Engineer: The target is a Bacillota protein containing a ribosome maturation factor RimP N-terminal domain: MKEKIIEAVGNRLDKLEVWIDDVRLTREGTEETLEIVLDSKDMIDLQKVVMATRIINPILDKIDLIDHAYTLDVYAKEKGVEKDA

The starting antibody Fv is: VH: EVQLQESGPSLVKPSQTLSLTCSVTGDSSRRYERSWIRKFPGNKLEYMGYIFPNGITDYHPSLKSRISITRDTSKNQHYLQLSSVTTEDTATYYCANVPSGYWGEGTLVTVSA VL: DIVLTQSPATLSVTPGDSVSLSCRASQSVSDFLHWYQQKSHESPRLLIKYATSRVSGIPSRFSGSGSGTDFTLSINSVETEDFGMYFCQQSYGLLMTFGGGTKLEIK

The two are predicted to dock like this:
Amino acid sequence: MKEKIIEAVGNRLDKLEVWIDDVRLTREGTEETLEIVLDSKDMIDLQKVVMATRIINPILDKIDLIDHAYTLDVYAKEKGVEKDA
Amino acid sequence: EVQLQESGPSLVKPSQTLSLTCSVTGDSSRRYERSWIRKFPGNKLEYMGYIFPNGITDYHPSLKSRISITRDTSKNQHYLQLSSVTTEDTATYYCANVPSGYWGEGTLVTVSA
Amino acid sequence: DIVLTQSPATLSVTPGDSVSLSCRASQSVSDFLHWYQQKSHESPRLLIKYATSRVSGIPSRFSGSGSGTDFTLSINSVETEDFGMYFCQQSYGLLMTFGGGTKLEIK
């Protein structure tokens, strides 16, 4: 799953200077969440998270790896976070 | 196929709160940001704001003091609350998943005494 | 706010003419610029995404070009069904914004 998603995204996140660090599928009751963890050399601000999500969503529709409803959660890898970020 | 439908009143009095609901069908739409856009007389579009499934939200700066966009992911719905309306809020209101190109049919809301 | 300025405001043409619509951003939006068509009494329809990528089902007479701050939507040989409003929209900023629109009308 992770490999197929990374392959489908390709270089489309390069303009944001971020990459996919991890992909996780988690379940809480009947709710399934596909988590995509972003990493970069620099801090990832909210704008980059939003832009990455906007790029990834249509790609997930095209490759259609999961045959049931799920939520997408794209977020930055933790690196010793300050409270004001 | 993803379908979006706005619902709510077509006439609201000044100073009241405009409340609209967007109902979405199609599972793929649960991943996208959910947004409200309005089209004023004169064909001007304003992106009012959005909410992602994980709760990330932002609003047009001119609306921040009186707008709220919320969601209920279990119902596949999202909501607009716009308080203290004036006649300048008269517009056709659309719900949308704008990055995906899916838009509702739009609903005309008139603010008039 | 990223301001998108579209020109001209109105473009009057005869079917068969070729036209170009301009969109200029107040700051670079890279290629995160998209084009919509809206006909009377219809919802906006996405034509071009990411400056140049035509959406499936959109006729090949529509094409997009540009990056950064200057973008163009071209319609080669306008057909009667193409008349209506055209908007550019950016997804670079946290808040998306639309241009003021170009009305394409019959001469």

Where does it sit?

Analyst: On a mostly helical face running from Leu46 to Asp61, flanked by Lys15, Leu16 and the loop and strand from Ala69 to Val74. Every structure and binding effect here is computed, not measured. Numbering is sequential along each chain. HC and LC mark the antibody's heavy and light chains, and unmarked residues are the target's.

Engineer: HC Pro99 rests against Arg54, and LC Asp31 forms a salt bridge with Lys15. What does HC Pro99→Trp/LC Asp31→Ser do?

Analyst: Predicted affinity is lower than at the start. The tryptophan still meets Arg54, but the serine only grazes Lys15. Losing the charge pair may be the cost, though either change could be responsible.

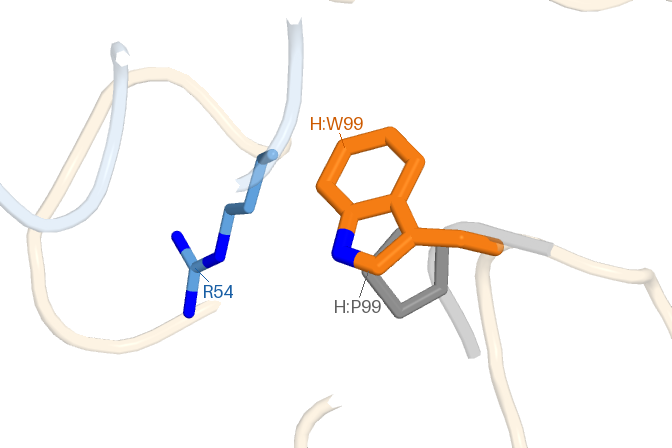
HC Pro99→Trp beside Arg54, with the old side chain gray, the new one orange and target residues blue. In every panel, a dashed line is a polar contact in that particular model; only those that persist from model to model count as bonds in the text.

Engineer: LC Gly93 hydrogen-bonds to Arg54 through its backbone. What about LC Gly93→Ala?

Analyst: Computed binding goes down. The bond survives, so the contacts offer no explanation. Perhaps this loop needs glycine's backbone freedom.

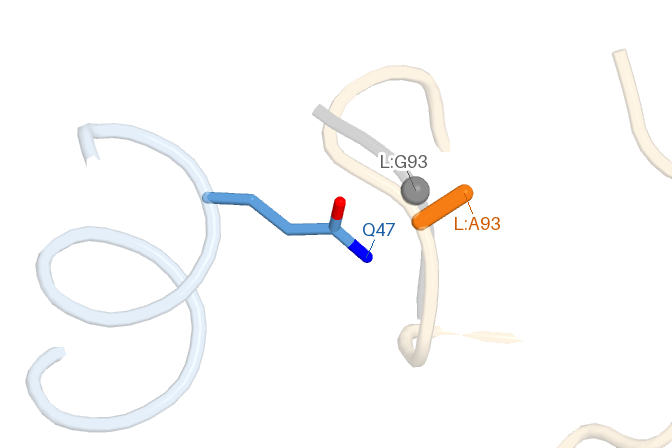
LC Gly93→Ala, shown with Gln47.

Engineer: And HC Thr57→Lys, where the threonine has no lasting contact with the target?

Analyst: The modelled interaction gets stronger, making this the best design so far and the basis for the next mutant. The lysine has no lasting contact either, so any reason is probably indirect.

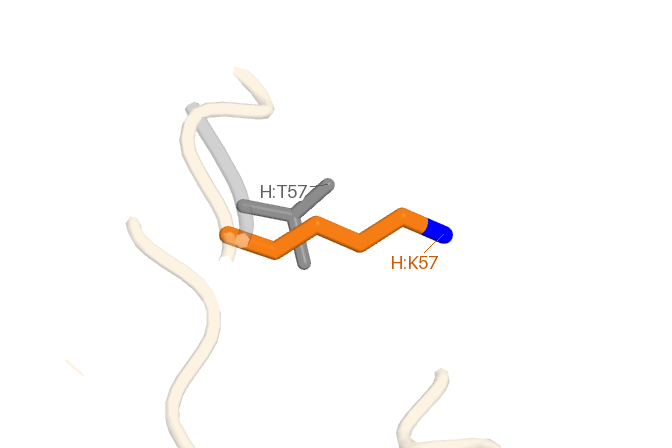
HC Thr57→Lys, with no target residue near enough to draw.

Engineer: HC Tyr32 lies against Asn57 and Asp61 and hydrogen-bonds to the latter, while HC Asn54 skims Asp73 and Val74. How does HC Tyr32→Asn/HC Asn54→Ile fare?

Analyst: Predicted affinity is about level with the best design so far, and the pair is not kept. Both new side chains make only glancing contact, and HC Arg31 loses a hydrogen bond to Asn57. HC Arg30 gains contacts with Tyr70 and Thr71, which may compensate.

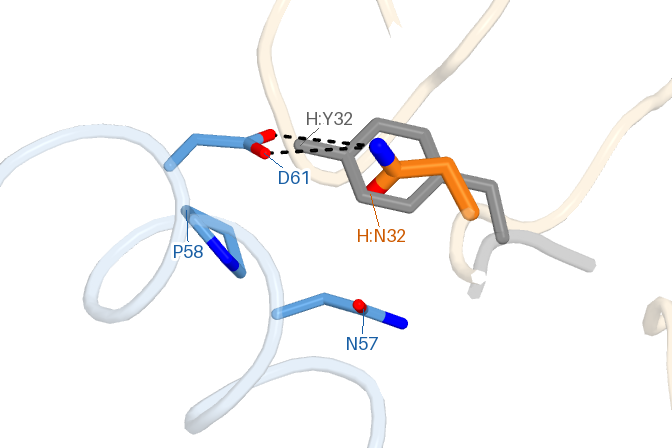
HC Tyr32→Asn with Asn57, Pro58 and Asp61.

Engineer: Take HC Pro53→Asn/LC Met96→Leu. The proline brushes Thr71 and Leu72, and the methionine leans on Arg54.

Analyst: Computed binding hardly moves, so neither change stays. The asparagine settles against Thr71 and the leucine keeps the Arg54 contact, but HC Arg31 loses its Leu60 contact and a hydrogen bond to Asn57. Gains and losses may cancel.

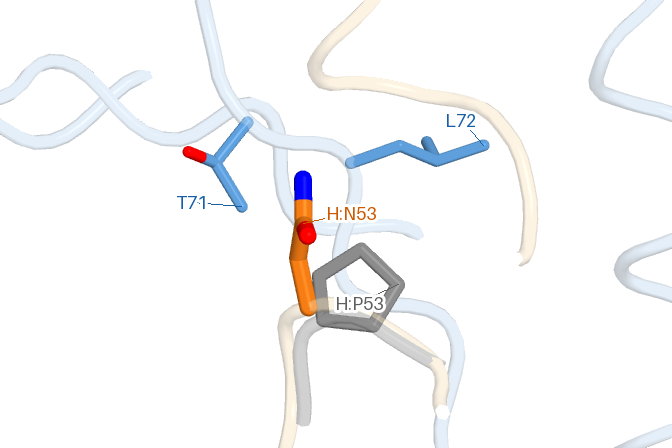
HC Pro53→Asn near Thr71 and Leu72.

Engineer: HC Ser28 hydrogen-bonds to Asp61, and HC Arg34 has no persistent target contact. What comes of HC Ser28→Gly/HC Arg34→Val?

Analyst: Predicted affinity is higher, and both changes join the best design so far. The glycine gives up the hydrogen bond and the valine makes no stable contact, but HC Arg31 now also lies against Thr71. The loop may seat better, though the two changes can't be separated.

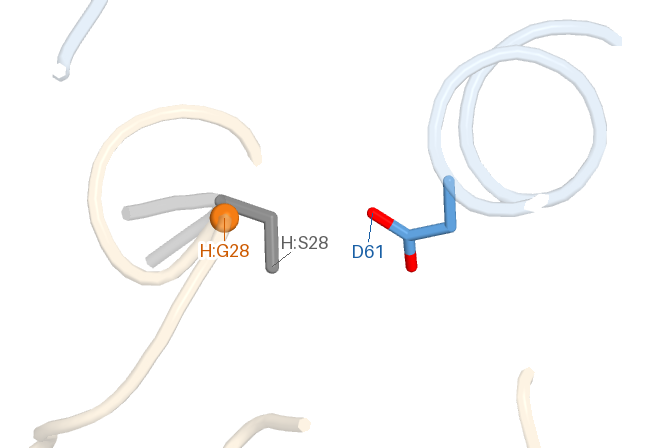
HC Ser28→Gly beside Asp61.

Engineer: HC Phe52 covers Val50 and Thr53. What happens with HC Phe52→Ile?

Analyst: The modelled interaction gets weaker. Isoleucine reaches the same residues and some new contacts appear elsewhere, but HC Arg31 loses hydrogen bonds to Asn57 and its contact with Leu60. The flat ring may help hold the heavy chain in a position that suits that arginine.

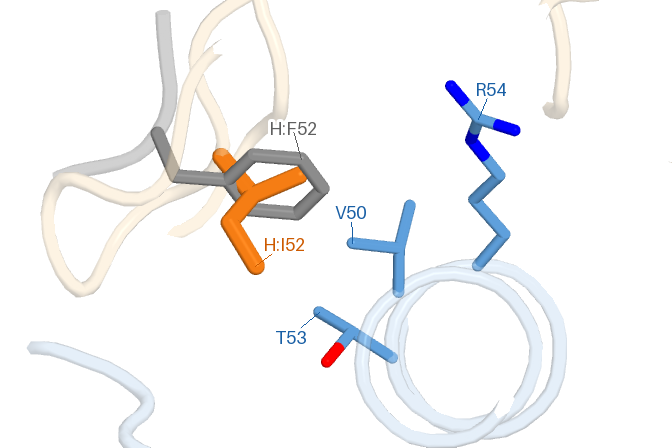
HC Phe52→Ile with Val50, Thr53 and Arg54.

Engineer: LC Ser30 only just reaches Lys15. How about LC Ser30→Glu?

Analyst: Computed binding is essentially unchanged, and the serine stays. The glutamate remains at the fringe of Lys15 without forming a salt bridge, so its charge seems to add little.

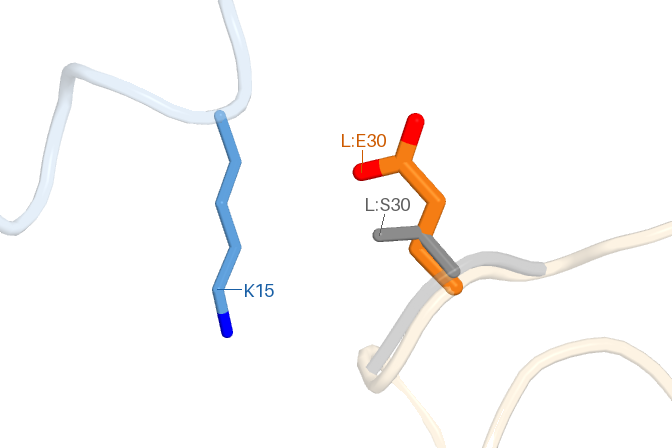
LC Ser30→Glu near Lys15.

Engineer: HC Arg31 pairs with Asp61, hydrogen-bonds to Asn57 and Tyr70, and lies along Leu60, Tyr70, Thr71 and Leu72. HC Tyr50 grazes Val50 and Arg54. What does HC Arg31→His/HC Tyr50→Asp give?

Analyst: Predicted affinity is far lower. The histidine retains only Thr71. The aspartate forms a salt bridge with Arg54, but HC Phe52 slips off Thr53. Histidine is shorter than arginine and mostly uncharged, so the lost network is a likely cause, though the aspartate may contribute.

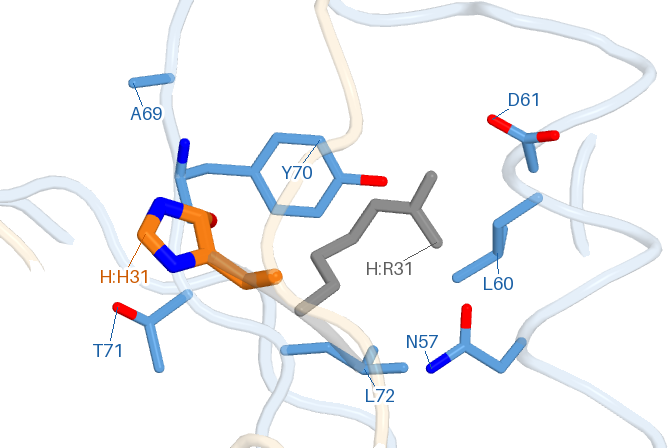
HC Arg31→His among Asn57, Leu60, Asp61, Tyr70, Thr71 and Leu72.

Engineer: Consider LC Ser30→Tyr/LC Asp31→Phe, replacing the light touch on Lys15 and the salt bridge to it.

Analyst: Computed binding goes down. The phenylalanine lies against Lys15 but cannot pair with its charge, and the tyrosine finds no steady partner. LC Gly93 and LC Leu94 also lose their backbone bonds to Arg54. Both mutants lacking LC Asp31 suggest the acid matters, though neither isolates it.

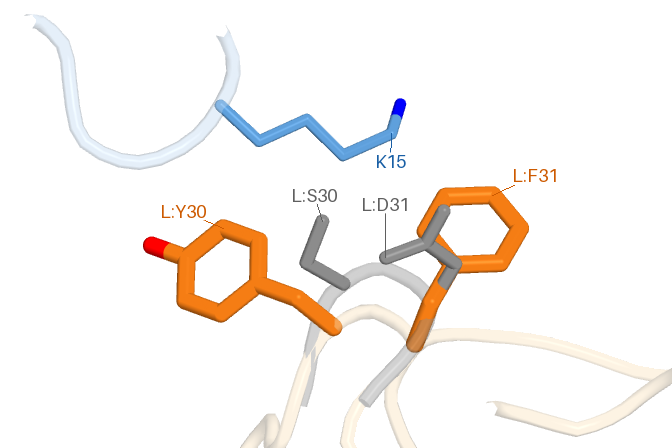
LC Ser30→Tyr/LC Asp31→Phe beside Lys15.

Engineer: LC Leu94 nestles against Leu46, Gln47 and Val50, with a backbone hydrogen bond to Arg54. What about LC Leu94→Tyr?

Analyst: The modelled interaction gets weaker. Tyrosine keeps those three neighbours but loses the bond to Arg54. Its larger, rigid ring may displace the loop.

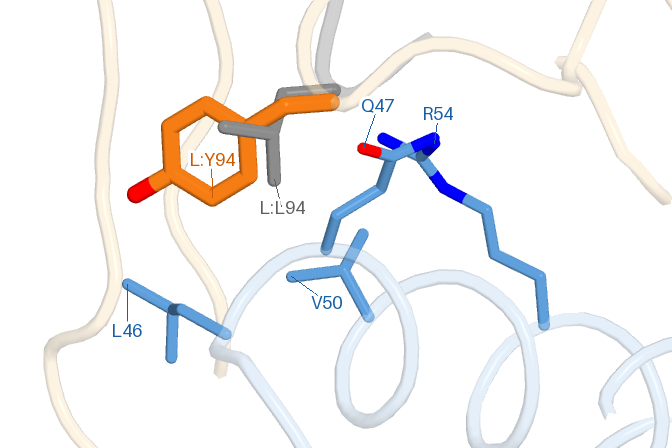
LC Leu94→Tyr with Leu46, Gln47, Val50 and Arg54.

Engineer: And LC Leu94→Trp, from the same leucine?

Analyst: Computed binding goes down sharply. Tryptophan loses both Val50 and the Arg54 bond, and neighbouring LC Gly93 lets go of Arg54 too. The bigger ring does more harm, which suggests a hydrophobic spot with limited room.

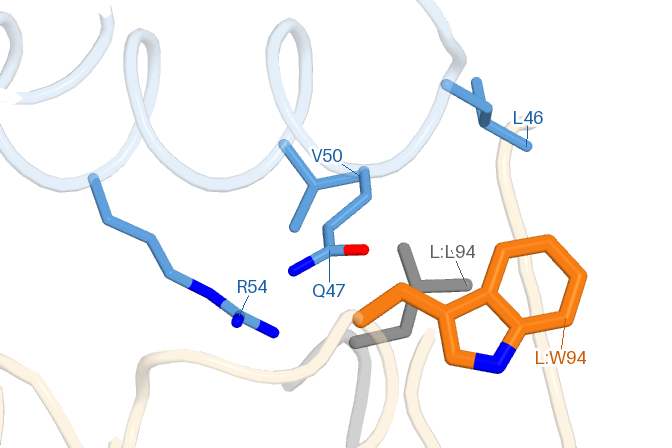
LC Leu94→Trp with Leu46, Gln47, Val50 and Arg54.

Engineer: HC Ser100 makes faint contact with Pro58. How does HC Ser100→Glu do?

Analyst: Predicted affinity is higher, so this becomes the best design so far. The longer side chain rests on Pro58, and LC Phe32 gains contact with Lys15. That extra packing may explain it, as no new salt bridge appears. The gain comes despite losing the HC Arg31 hydrogen bond to Tyr70 and the backbone bonds from LC Gly93 and LC Leu94 to Arg54, so those bonds seem dispensable.

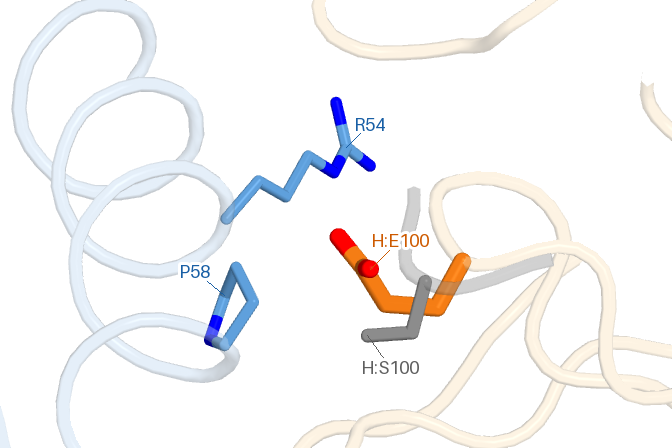
HC Ser100→Glu with Arg54 and Pro58.

Engineer: LC Ser91 sits at the edge of Met51 and Arg54. What follows from LC Ser91→Arg?

Analyst: The modelled interaction gets much weaker. The arginine makes no firmer contact, LC Phe32 leaves Lys15, and HC Arg30 loses a backbone bond to Thr71. A bulky positive group near Arg54 probably brings both crowding and repulsion.

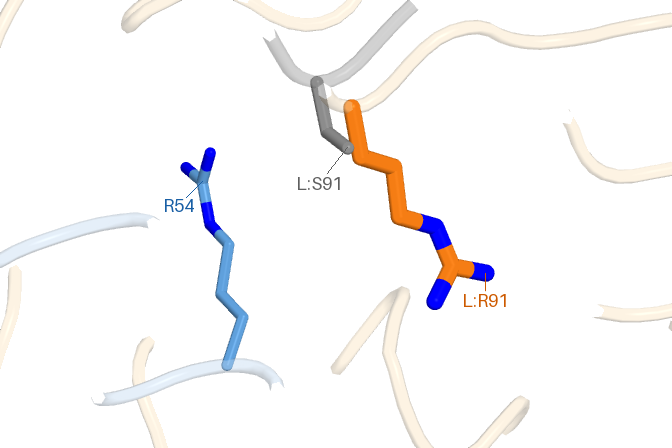
LC Ser91→Arg near Arg54.

Engineer: What of HC Tyr50→Gln, where the tyrosine lightly touches Val50 and Arg54?

Analyst: Computed binding goes down. The glutamine hydrogen-bonds to Arg54, as does the LC Ser91 backbone, but HC Phe52 comes off Thr53, just as in the mutant with aspartate here. The tyrosine may support that neighbouring ring, a role that a new polar contact doesn't replace.

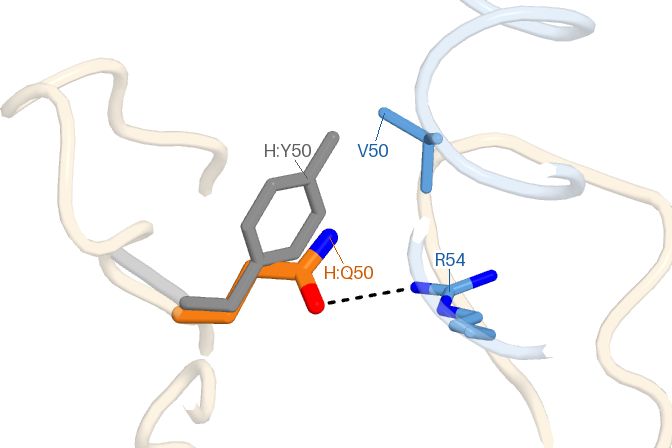
HC Tyr50→Gln with Val50 and Arg54.

Engineer: Which design is best overall?

Analyst: The one carrying HC Ser28→Gly/HC Arg34→Val/HC Thr57→Lys/HC Ser100→Glu, with the light chain unchanged. Its predicted affinity is far higher than at the start, and its interface is modelled with confidence. Its sequence is: VH: EVQLQESGPSLVKPSQTLSLTCSVTGDGSRRYEVSWIRKFPGNKLEYMGYIFPNGIKDYHPSLKSRISITRDTSKNQHYLQLSSVTTEDTATYYCANVPEGYWGEGTLVTVSA VL: DIVLTQSPATLSVTPGDSVSLSCRASQSVSDFLHWYQQKSHESPRLLIKYATSRVSGIPSRFSGSGSGTDFTLSINSVETEDFGMYFCQQSYGLLMTFGGGTKLEIK

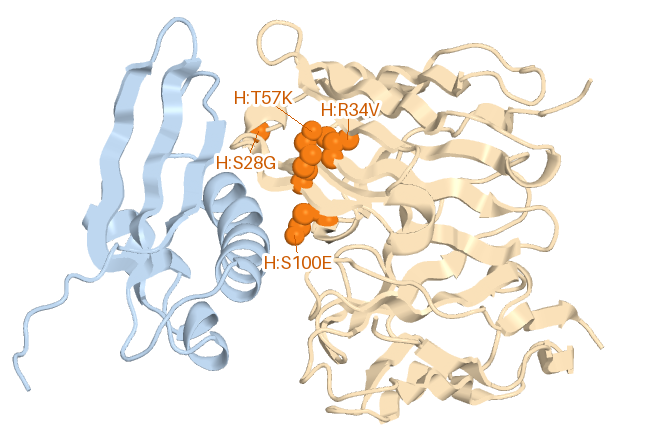
The final complex, with the target pale blue, the binder pale orange and the changed side chains as orange spheres.

Engineer: So what does this target want from a binder?

Analyst: The predictions favor a long positive side chain at HC 31, reaching Asn57, Asp61 and the stretch from Tyr70 to Leu72. They favor keeping the acids at HC 33 and LC 31, opposite Arg54 and Lys15, although neither is tested alone. For packing, they favor phenylalanine at HC 52 over Val50 and Thr53, tyrosine at HC 50, leucine at LC 94 against Leu46 and Val50, and glutamate at HC 100 on Pro58. LC Phe32 and LC Tyr92 cover Met51, but are never varied.

Away from the main contacts, they favor lysine at HC 57 and the pairing of glycine at HC 28 with valine at HC 34. They argue against large rings at LC 94, alanine in place of LC Gly93, arginine at LC 91, and trading HC Tyr50 for a polar bond to Arg54.